A nanobody against a Caulobacteraceae 2'-5' RNA ligase

The nanobody covers a patch of this 2'-5' RNA ligase where a helix and its preceding loop lie beside a group of strands, presenting small hydrophobic side chains, histidines, charged groups and exposed backbone. All structures here are computed, and every effect on binding is an estimate that no experiment has checked.

Target sequence: MQSLFDFSEAQTIERLFVGLMLPVAQAGQAAEVRRRSQDLYGLRPGAGEVRTDRLHITLIHVGDYAGSIRADVAATVSEAIAETERPSFVVSFDRVGSFGGAPGKHPHVLLGEAALEALKAYRRELWDAVHRRLRKTLSNPQFNPHVTLMYGDARLPDREIAPISWRATEVELIHSEVGRSTYHTLGRWPLV

Starting nanobody: QVKLEESGGGLVQAGGSLRLSCAASERTSNIVAMAWFRQAPGAEREFVAVILLSSGRTYYADSVKGRFTISRDNAKVTVYLQMNNLKREDTAVYFCAVLLEIYSIFKADGYDYWGQGTQVTVSS

In silico complex, binder last:
């Protein structure tokens, strides 16, 4: 007789993160940079691509949860976002490169330097506010701003690009259904 | 303008069940989420449950997860809260609320329109 207590074997992974979504125009520019990388290195479009409407900068990875995100954690993060100063700022990415990752899963990412200092300052303030409110240690206390375009089997060389720039005007709390490319916006706050 | 009408509250013994309903006065394409909040005497309104209308995705306060279920009627802008295994600490006025644009789905101050509330009282 099959055990009724094996129901947990079908659980999904639910991710909670704080991010800045790319505006439509700049997401299109980023997708074009990805296409150029694929052309330059003889890569085919494939399942490793991040959907154009899912391109984002992750500010804080809050956690991965089995089956459902935790509403109390999401509410606490929402309070931290609301109570942290939210200046608007320009972000600009002027190159593309690859990070190390799990075997066969090297992220190809947009990168920048000096044009990301306001973003880093905002992230530092937000990280402190979230960390103070949560009783759990957050991962990734270091922050390297990037936009993941795709994952692939090999690291690709760094390359300069025509800058992709915009003014960040909103920050979002997002529930991602891992592996299904489904995002649910749980909160959206203006940056001013 | 959206008017909300709650019903289904009342007195129930601990361990019992109630089903709350909330009907919006008109169907509007602007409603993105409907939620239940509750308020005990001397306390602030606290989040109970929410349903995102485009996706049907639901979220629950930890204190009610596994006992309460939010659902909707596809034909109307009506949501329900099925409350099972009620406890004394569930005693509160229950409010239905609608959200027209995403702001913060777990915080009361993000919601645009509110019902007048329905009392739920759980006795020993």
């Amino acid at each position: 007789m099959q055990s009724l207590f094996d129901f947990s074997e079908a659980q999904t992974i639910e991710r909670l993160f704080v991010g800045l979504m790319l505006p439509v125009a700049q997401a299109g520019q980023a997708a074009e940079v990805r296409r150029r990388s694929q052309d330059l290195y003889g890569l085919r479009p494939g399942a490793g691509e991040v959907r154009t409407d899912r391109l984002h900068i992750t500010l804080i990875h809050v956690g991965d949860y089995a089956g459902s995100i935790r509403a109390d954690v999401a509410a606490t993060v929402s309070e931290a976002i609301a109570e942290t100063e939210r200046p608007s700022f320009v972000v600009s990415f002027d190159r593309v490169g690859s990070f190390g990752g799990a075997p066969g899963k090297h992220p190809h990412v947009l990168l920048g330097e000096a044009a990301l200092e306001a973003l880093k300052a905002y992230r530092r303030e937000l990280w402190d506010a979230v960390h103070r409110r949560l009783r759990k240690t957050l991962s990734n206390p270091q922050f390297n701003p990037h936009v993941t375009l795709m994952y692939g089997d090999a690291r690709l060389p760094d390359r300069e690009i025509a800058p992709i720039s915009w003014r960040a005007t909103e920050v979002e709390l997002i529930h991602s259904e891992v592996g299904r490319s489904t995002y649910h916006t749980l909160g959206r706050w203006p940056l001013v | 303008q959206v008017k909300l009408e709650e019903s289904g509250g009342g007195l129930v013994q601990a361990g019992g069940s109630l089903r709350l309903s909330c009907a919006a006065s008109e169907r509007t394409s602007n409603i993105v989420a409907m939620a239940w909040f509750r308020q005990a005497p001397g306390a602030e309104r606290e989040f109970v449950a929410v349903i995102l209308l485009s996706s049907g995705r639901t979220y629950y306060a930890d204190s009610v997860k596994g006992r309460f279920t939010i659902s909707r009627d596809n034909a109307k802008v009506t949501v329900y809260l099925q409350m099972n295994n009620l406890k004394r600490e569930d005693t509160a006025v229950y409010f239905c609320a609608v959200l027209l644009e995403i702001y913060s789905i777990f915080k009361a101050d993000g919601y645009d329109y509110w019902g007048q509330g329905t009392q739920v009282t759980v006795s020993s």

Numbering runs sequentially along each chain, without an antibody scheme. The nanobody's CDR3 runs along the target strand from Thr185 to Trp189 and reaches the helix around Ala75. CDR2 faces the target's His175, Glu177 and His184, while framework residues meet its Ser68 and Arg70. Each design is compared with the parent sequence, the best so far, and its replacements are kept only if it ranks better.

The first design makes I102W in CDR3, where isoleucine rests against the target's Thr185 and Gly187. It outperforms the start in silico and becomes the parent sequence. Tryptophan keeps those contacts and extends to Leu186 and Arg188, probably because a broad ring covers more of the strand. Nearby, the binder's Ser104 gains a hydrogen bond to the target's Ser78.

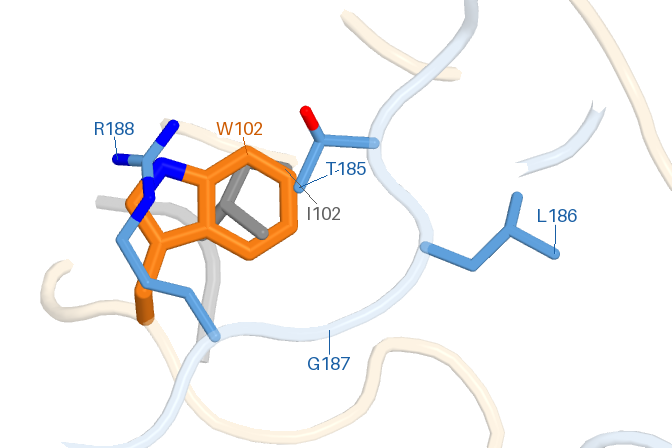
I102W beside target residues Thr185 to Arg188, with the old side chain gray, the new one orange and the target blue. Throughout, dashed lines are the polar contacts of just the one model drawn; the text counts only contacts that most of the models share.

Next, W102S and S104H replace that tryptophan and the serine that touches the target's Ser78 and Trp189. The result is a predicted loss. Ser102 only grazes the strand, and His104 keeps both neighbors but forfeits the hydrogen bond. Either change could be responsible.

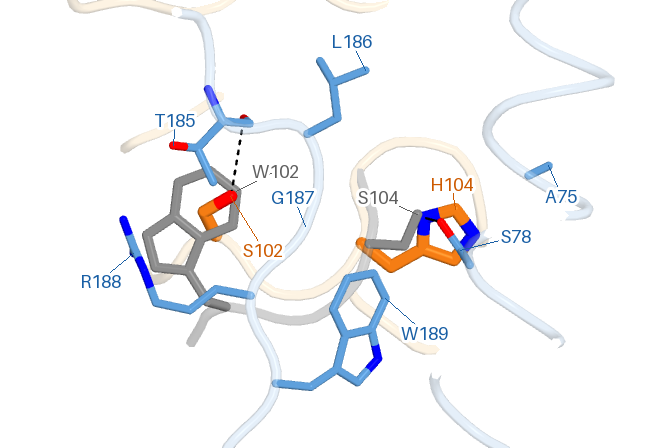
W102S and S104H near the target's Ser78 and Thr185 to Trp189.

R57S removes a CDR2 arginine that pairs with the target's Glu177 and leans on His184. With it comes I105Y, at a CDR3 residue that meets the target's Leu186 through both side chain and backbone. This design ranks far worse. No reliable binding arrangement emerges, so contacts cannot distinguish a lost charge from an oversized ring as the cause.

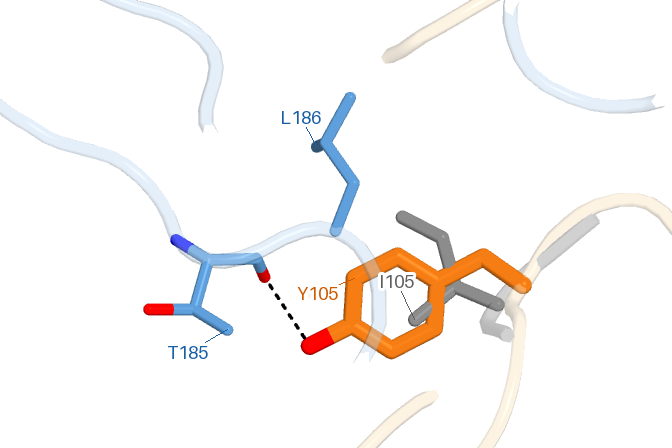
I105Y beside the target's Thr185 and Leu186.

S104G alone deletes the side chain lying between the target's Ser78 and Trp189. It is predicted to diminish binding. Glycine makes only faint contact, and the binder's Trp102 and Lys107 also lose some packing, suggesting that serine's hydrogen bond helps seat the loop.

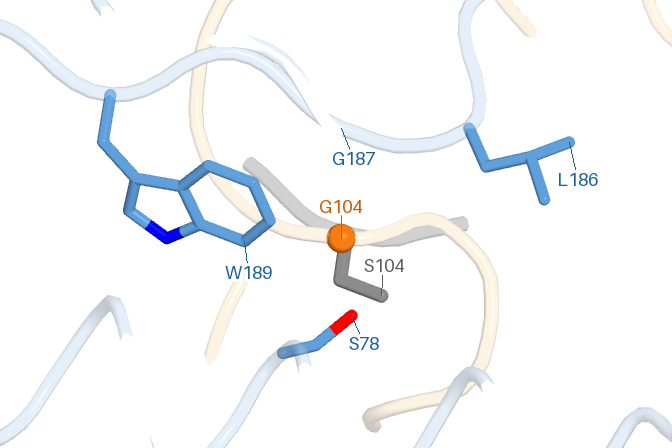
S104G with the target's Ser78, Leu186, Gly187 and Trp189.

W102F and Y103R change the strand-covering tryptophan and its neighbor, a tyrosine that touches the target's Ala82 and Trp189 and forms a backbone hydrogen bond with Arg188. The pair underperforms in silico. Phenylalanine no longer reaches Leu186, while arginine bonds through backbone but gives up tyrosine's packing. Reduced coverage at either position may be the cost.

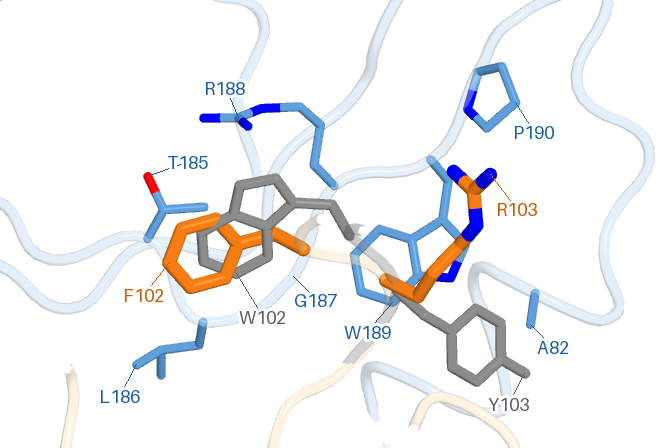
W102F and Y103R near the target's Ala82 and Thr185 to Pro190.

Another design takes Y103R by itself, replacing the ring against the target's Ala82 and Trp189. It ranks worse than the parent sequence. Arginine hardly engages the strand, and the backbone bond to Arg188 disappears. A long, positive side chain may be poorly suited to this spot beside a target arginine.

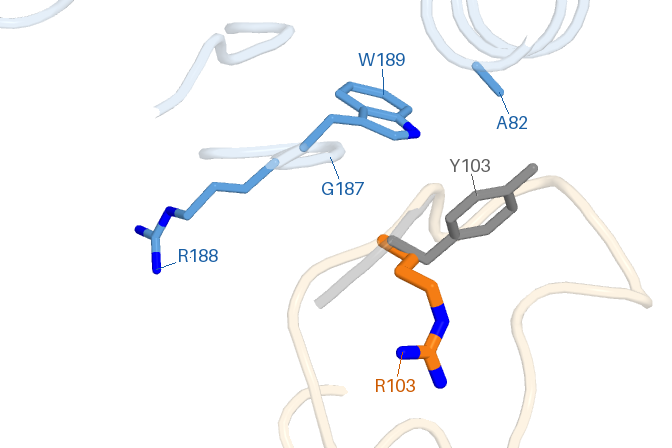
Y103R with the target's Ala82, Gly187, Arg188 and Trp189.

S55H enlarges a CDR2 serine that just brushes the target's His184, while S104V replaces the serine bonded to its Ser78. A large predicted loss follows. His55 now lies against His184, but Val104 retains only Trp189, and the binder's Trp102 and Tyr103 shed contacts. The missing hydroxyl fits the other results at 104, though S55H may contribute.

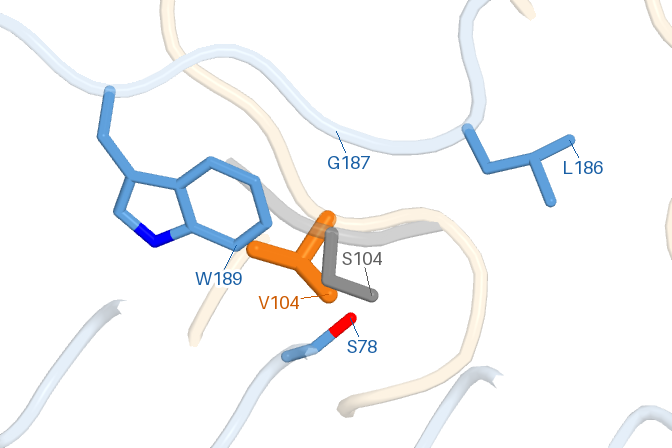
S104V with the target's Ser78, Leu186, Gly187 and Trp189.

Y103G removes the ring touching the target's Ala82 and Trp189, and K107L replaces a CDR3 lysine that contacts its Ala75 and forms a salt bridge with Glu79. Together they are predicted to boost binding, and both enter the parent sequence. Gly103 preserves the backbone bond to Arg188, while Leu107 lies along the helix at Ala75, Ser78 and Glu79. Nonpolar packing may outweigh an exposed salt bridge, and glycine may relax the loop, but neither replacement is tested alone.

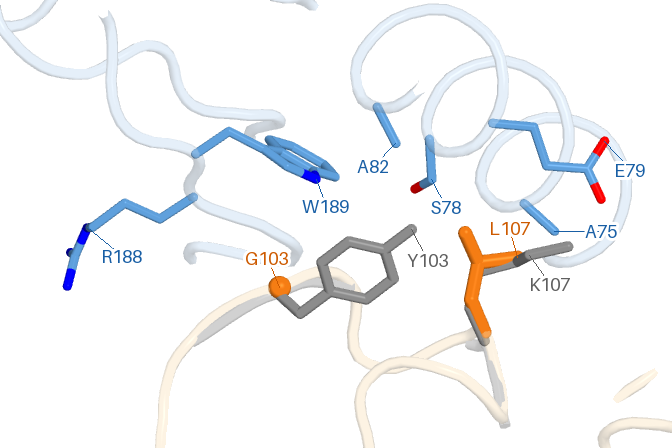
Y103G and K107L near the target's Ala75, Ser78, Glu79, Ala82, Arg188 and Trp189.

E101R reverses the charge of a CDR3 residue with no persistent target contact, and I105V shortens the side chain against the target's Leu186. The ranking is essentially unchanged. Arg101 also finds no partner, and valine keeps both the packing and the backbone bond. A salt bridge from the binder's Arg57 to the target's Glu14 appears without evident benefit.

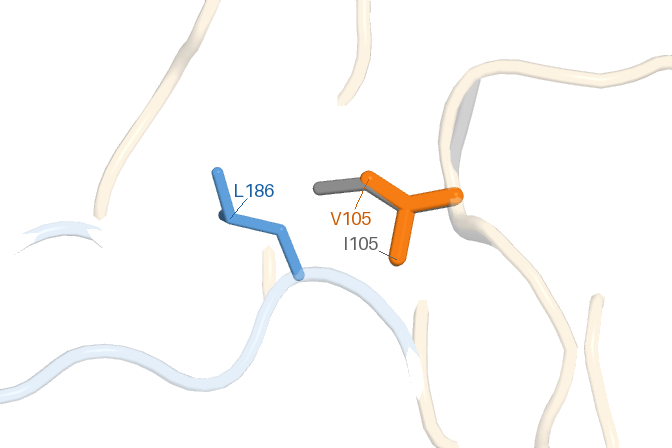
I105V beside the target's Leu186.

Y59V replaces a CDR2 tyrosine that sits against the target's Ile69, His175 and Leu186 and hydrogen bonds to His175. The design underperforms by a wide margin in silico. Valine scarcely reaches the target, and the binder's Phe47 and Leu107 lose contacts with the helix. It appears too short to fill the space between loop and strands.

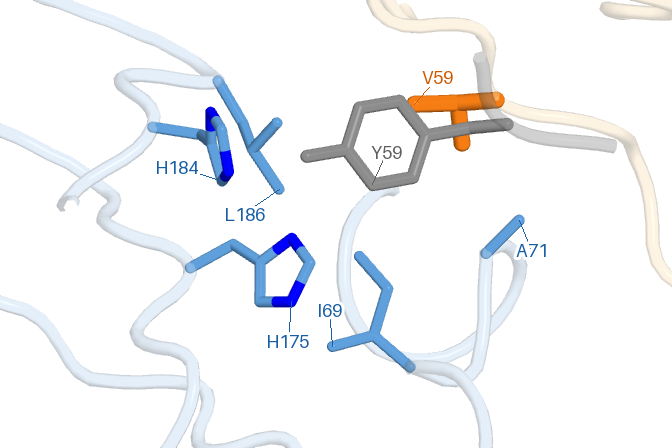
Y59V with the target's Ile69, Ala71, His175, His184 and Leu186.

R57K and T58A alter an arginine that, in this parent sequence, simply leans on the target's His184, and a threonine with no steady partner. Predicted binding stays about level. Lysine keeps His184 and adds a salt bridge to Glu177, while Ala58 makes no lasting contact. Solvent exposure may limit what the charge pair is worth.

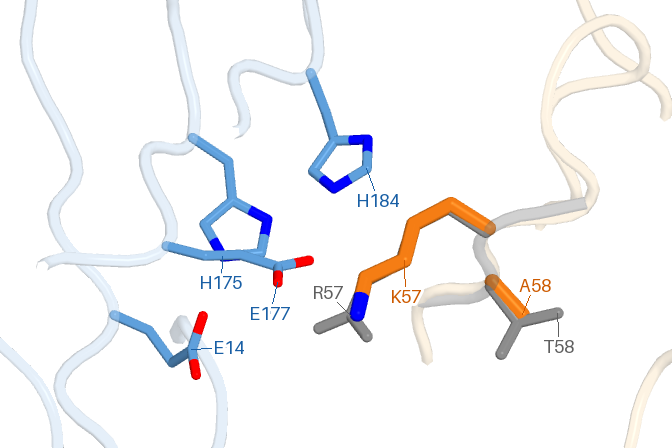
R57K and T58A near the target's Glu14, His175, Glu177 and His184.

Y59R puts a long, charged side chain in place of the ring nestled among the target's Ile69, His175 and Leu186. It is predicted to diminish binding sharply. Arginine still hydrogen bonds to His175, but the packing vanishes, the nanobody shifts, and its Asp62 loses a salt bridge to the target's Arg70. Taken with valine, this suggests that the ring's shape matters and a hydrogen bond cannot stand in for it.

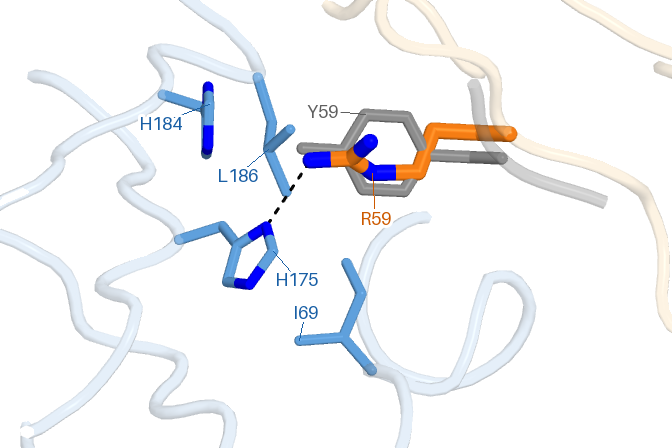
Y59R with the target's Ile69, His175, His184 and Leu186.

I105V on its own trims the isoleucine touching the target's Leu186. There is no clear predicted gain or loss. Packing and backbone bonding both persist, so isoleucine's extra carbon seems dispensable.

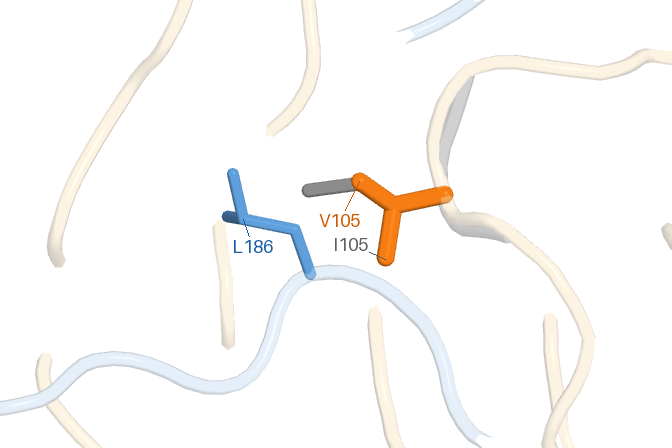
I105V next to the target's Leu186.

Combining R57K with I105V changes the residues against the target's His184 and Leu186, respectively. The design ranks alongside the parent sequence. Both contacts survive and lysine reaches Glu177, consistent with each replacement conserving the original chemistry.

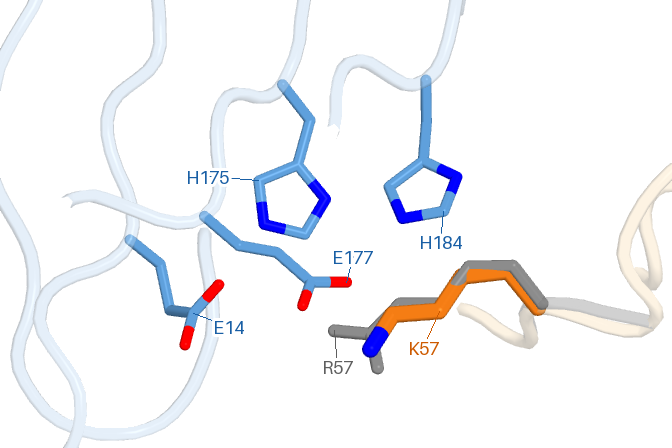
R57K with the target's Glu14, His175, Glu177 and His184.

R57K alone exchanges the arginine at the target's His184 for another positive residue. It performs about equally in silico. The salt bridge to Glu177 forms again, showing that an added contact need not improve a prediction.

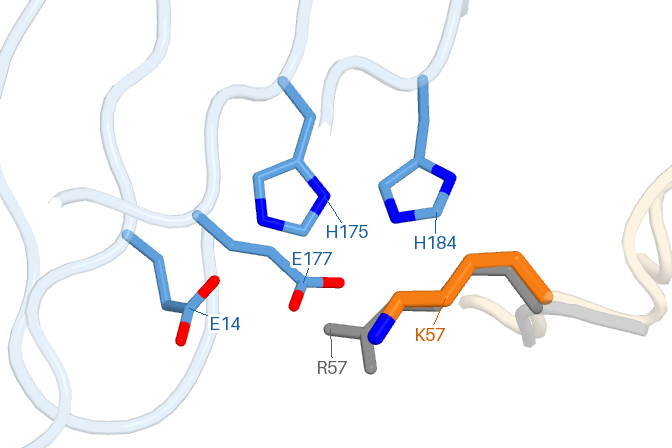
R57K near the target's Glu14, His175, Glu177 and His184.

N30G changes a CDR1 asparagine that has no stable target contact, accompanied by I105V at the target's Leu186. The prediction hardly moves. Gly30 likewise stays out of the interface and valine holds its usual contacts, which probably explains the tolerance.

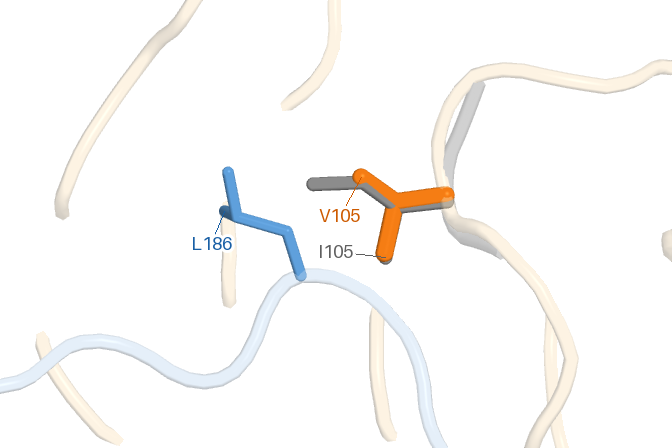
I105V against the target's Leu186.

D109K reverses the charge of a CDR3 aspartate lacking any regular target partner. This design ranks about the same as the parent sequence. Lysine only skims the target's Glu83, apparently too loosely for the opposite charges to help.

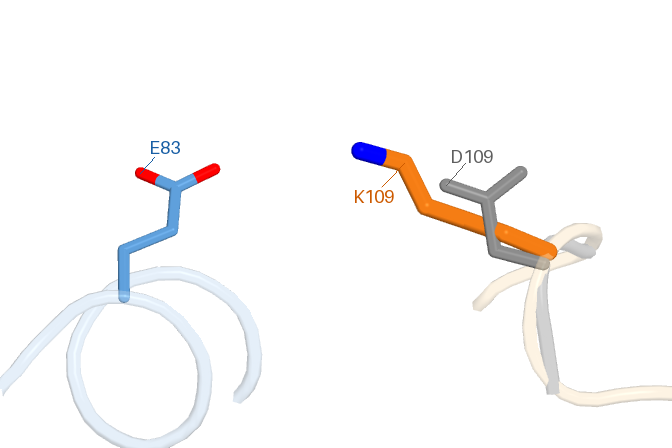
D109K near the target's Glu83.

The best design overall carries I102W, Y103G and K107L. It ranks far better than the start, and its interface is predicted with confidence.

Final nanobody: QVKLEESGGGLVQAGGSLRLSCAASERTSNIVAMAWFRQAPGAEREFVAVILLSSGRTYYADSVKGRFTISRDNAKVTVYLQMNNLKREDTAVYFCAVLLEWGSIFLADGYDYWGQGTQVTVSS

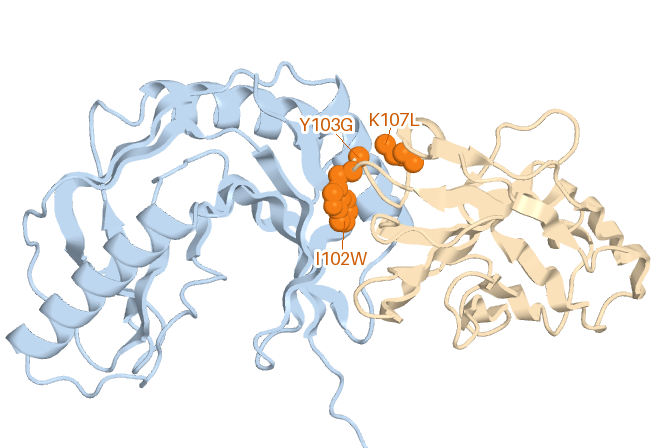
The final complex, with the target pale blue, the binder pale orange and the side chains that differ from the start shown as orange spheres.

Against this target, the predictions favor broad rings at two binder positions: Tyr59 among the target's Ile69, His175 and Leu186, and Trp102 across its Thr185 to Arg188. CDR3 pairs with that strand through backbone at 103 and 105, where glycine and either isoleucine or valine are accommodated, respectively. Ser104 supplies a small hydroxyl for the target's Ser78, and every design replacing it ranks worse. The helix takes hydrophobic side chains, namely the binder's Phe47, Phe106 and Leu107, although leucine's advantage is seen only together with Gly103. Framework Asp62 and Lys65 add polar contacts to the target's Arg70 and Ser68, but are never varied.

The predictions argue against valine or arginine at 59 and arginine at 103, and they give reason for caution about shrinking 102 or combining R57S with I105Y. Position 57 accepts either arginine or lysine, and adding positive charge at 101 or 109 brings no predicted gain.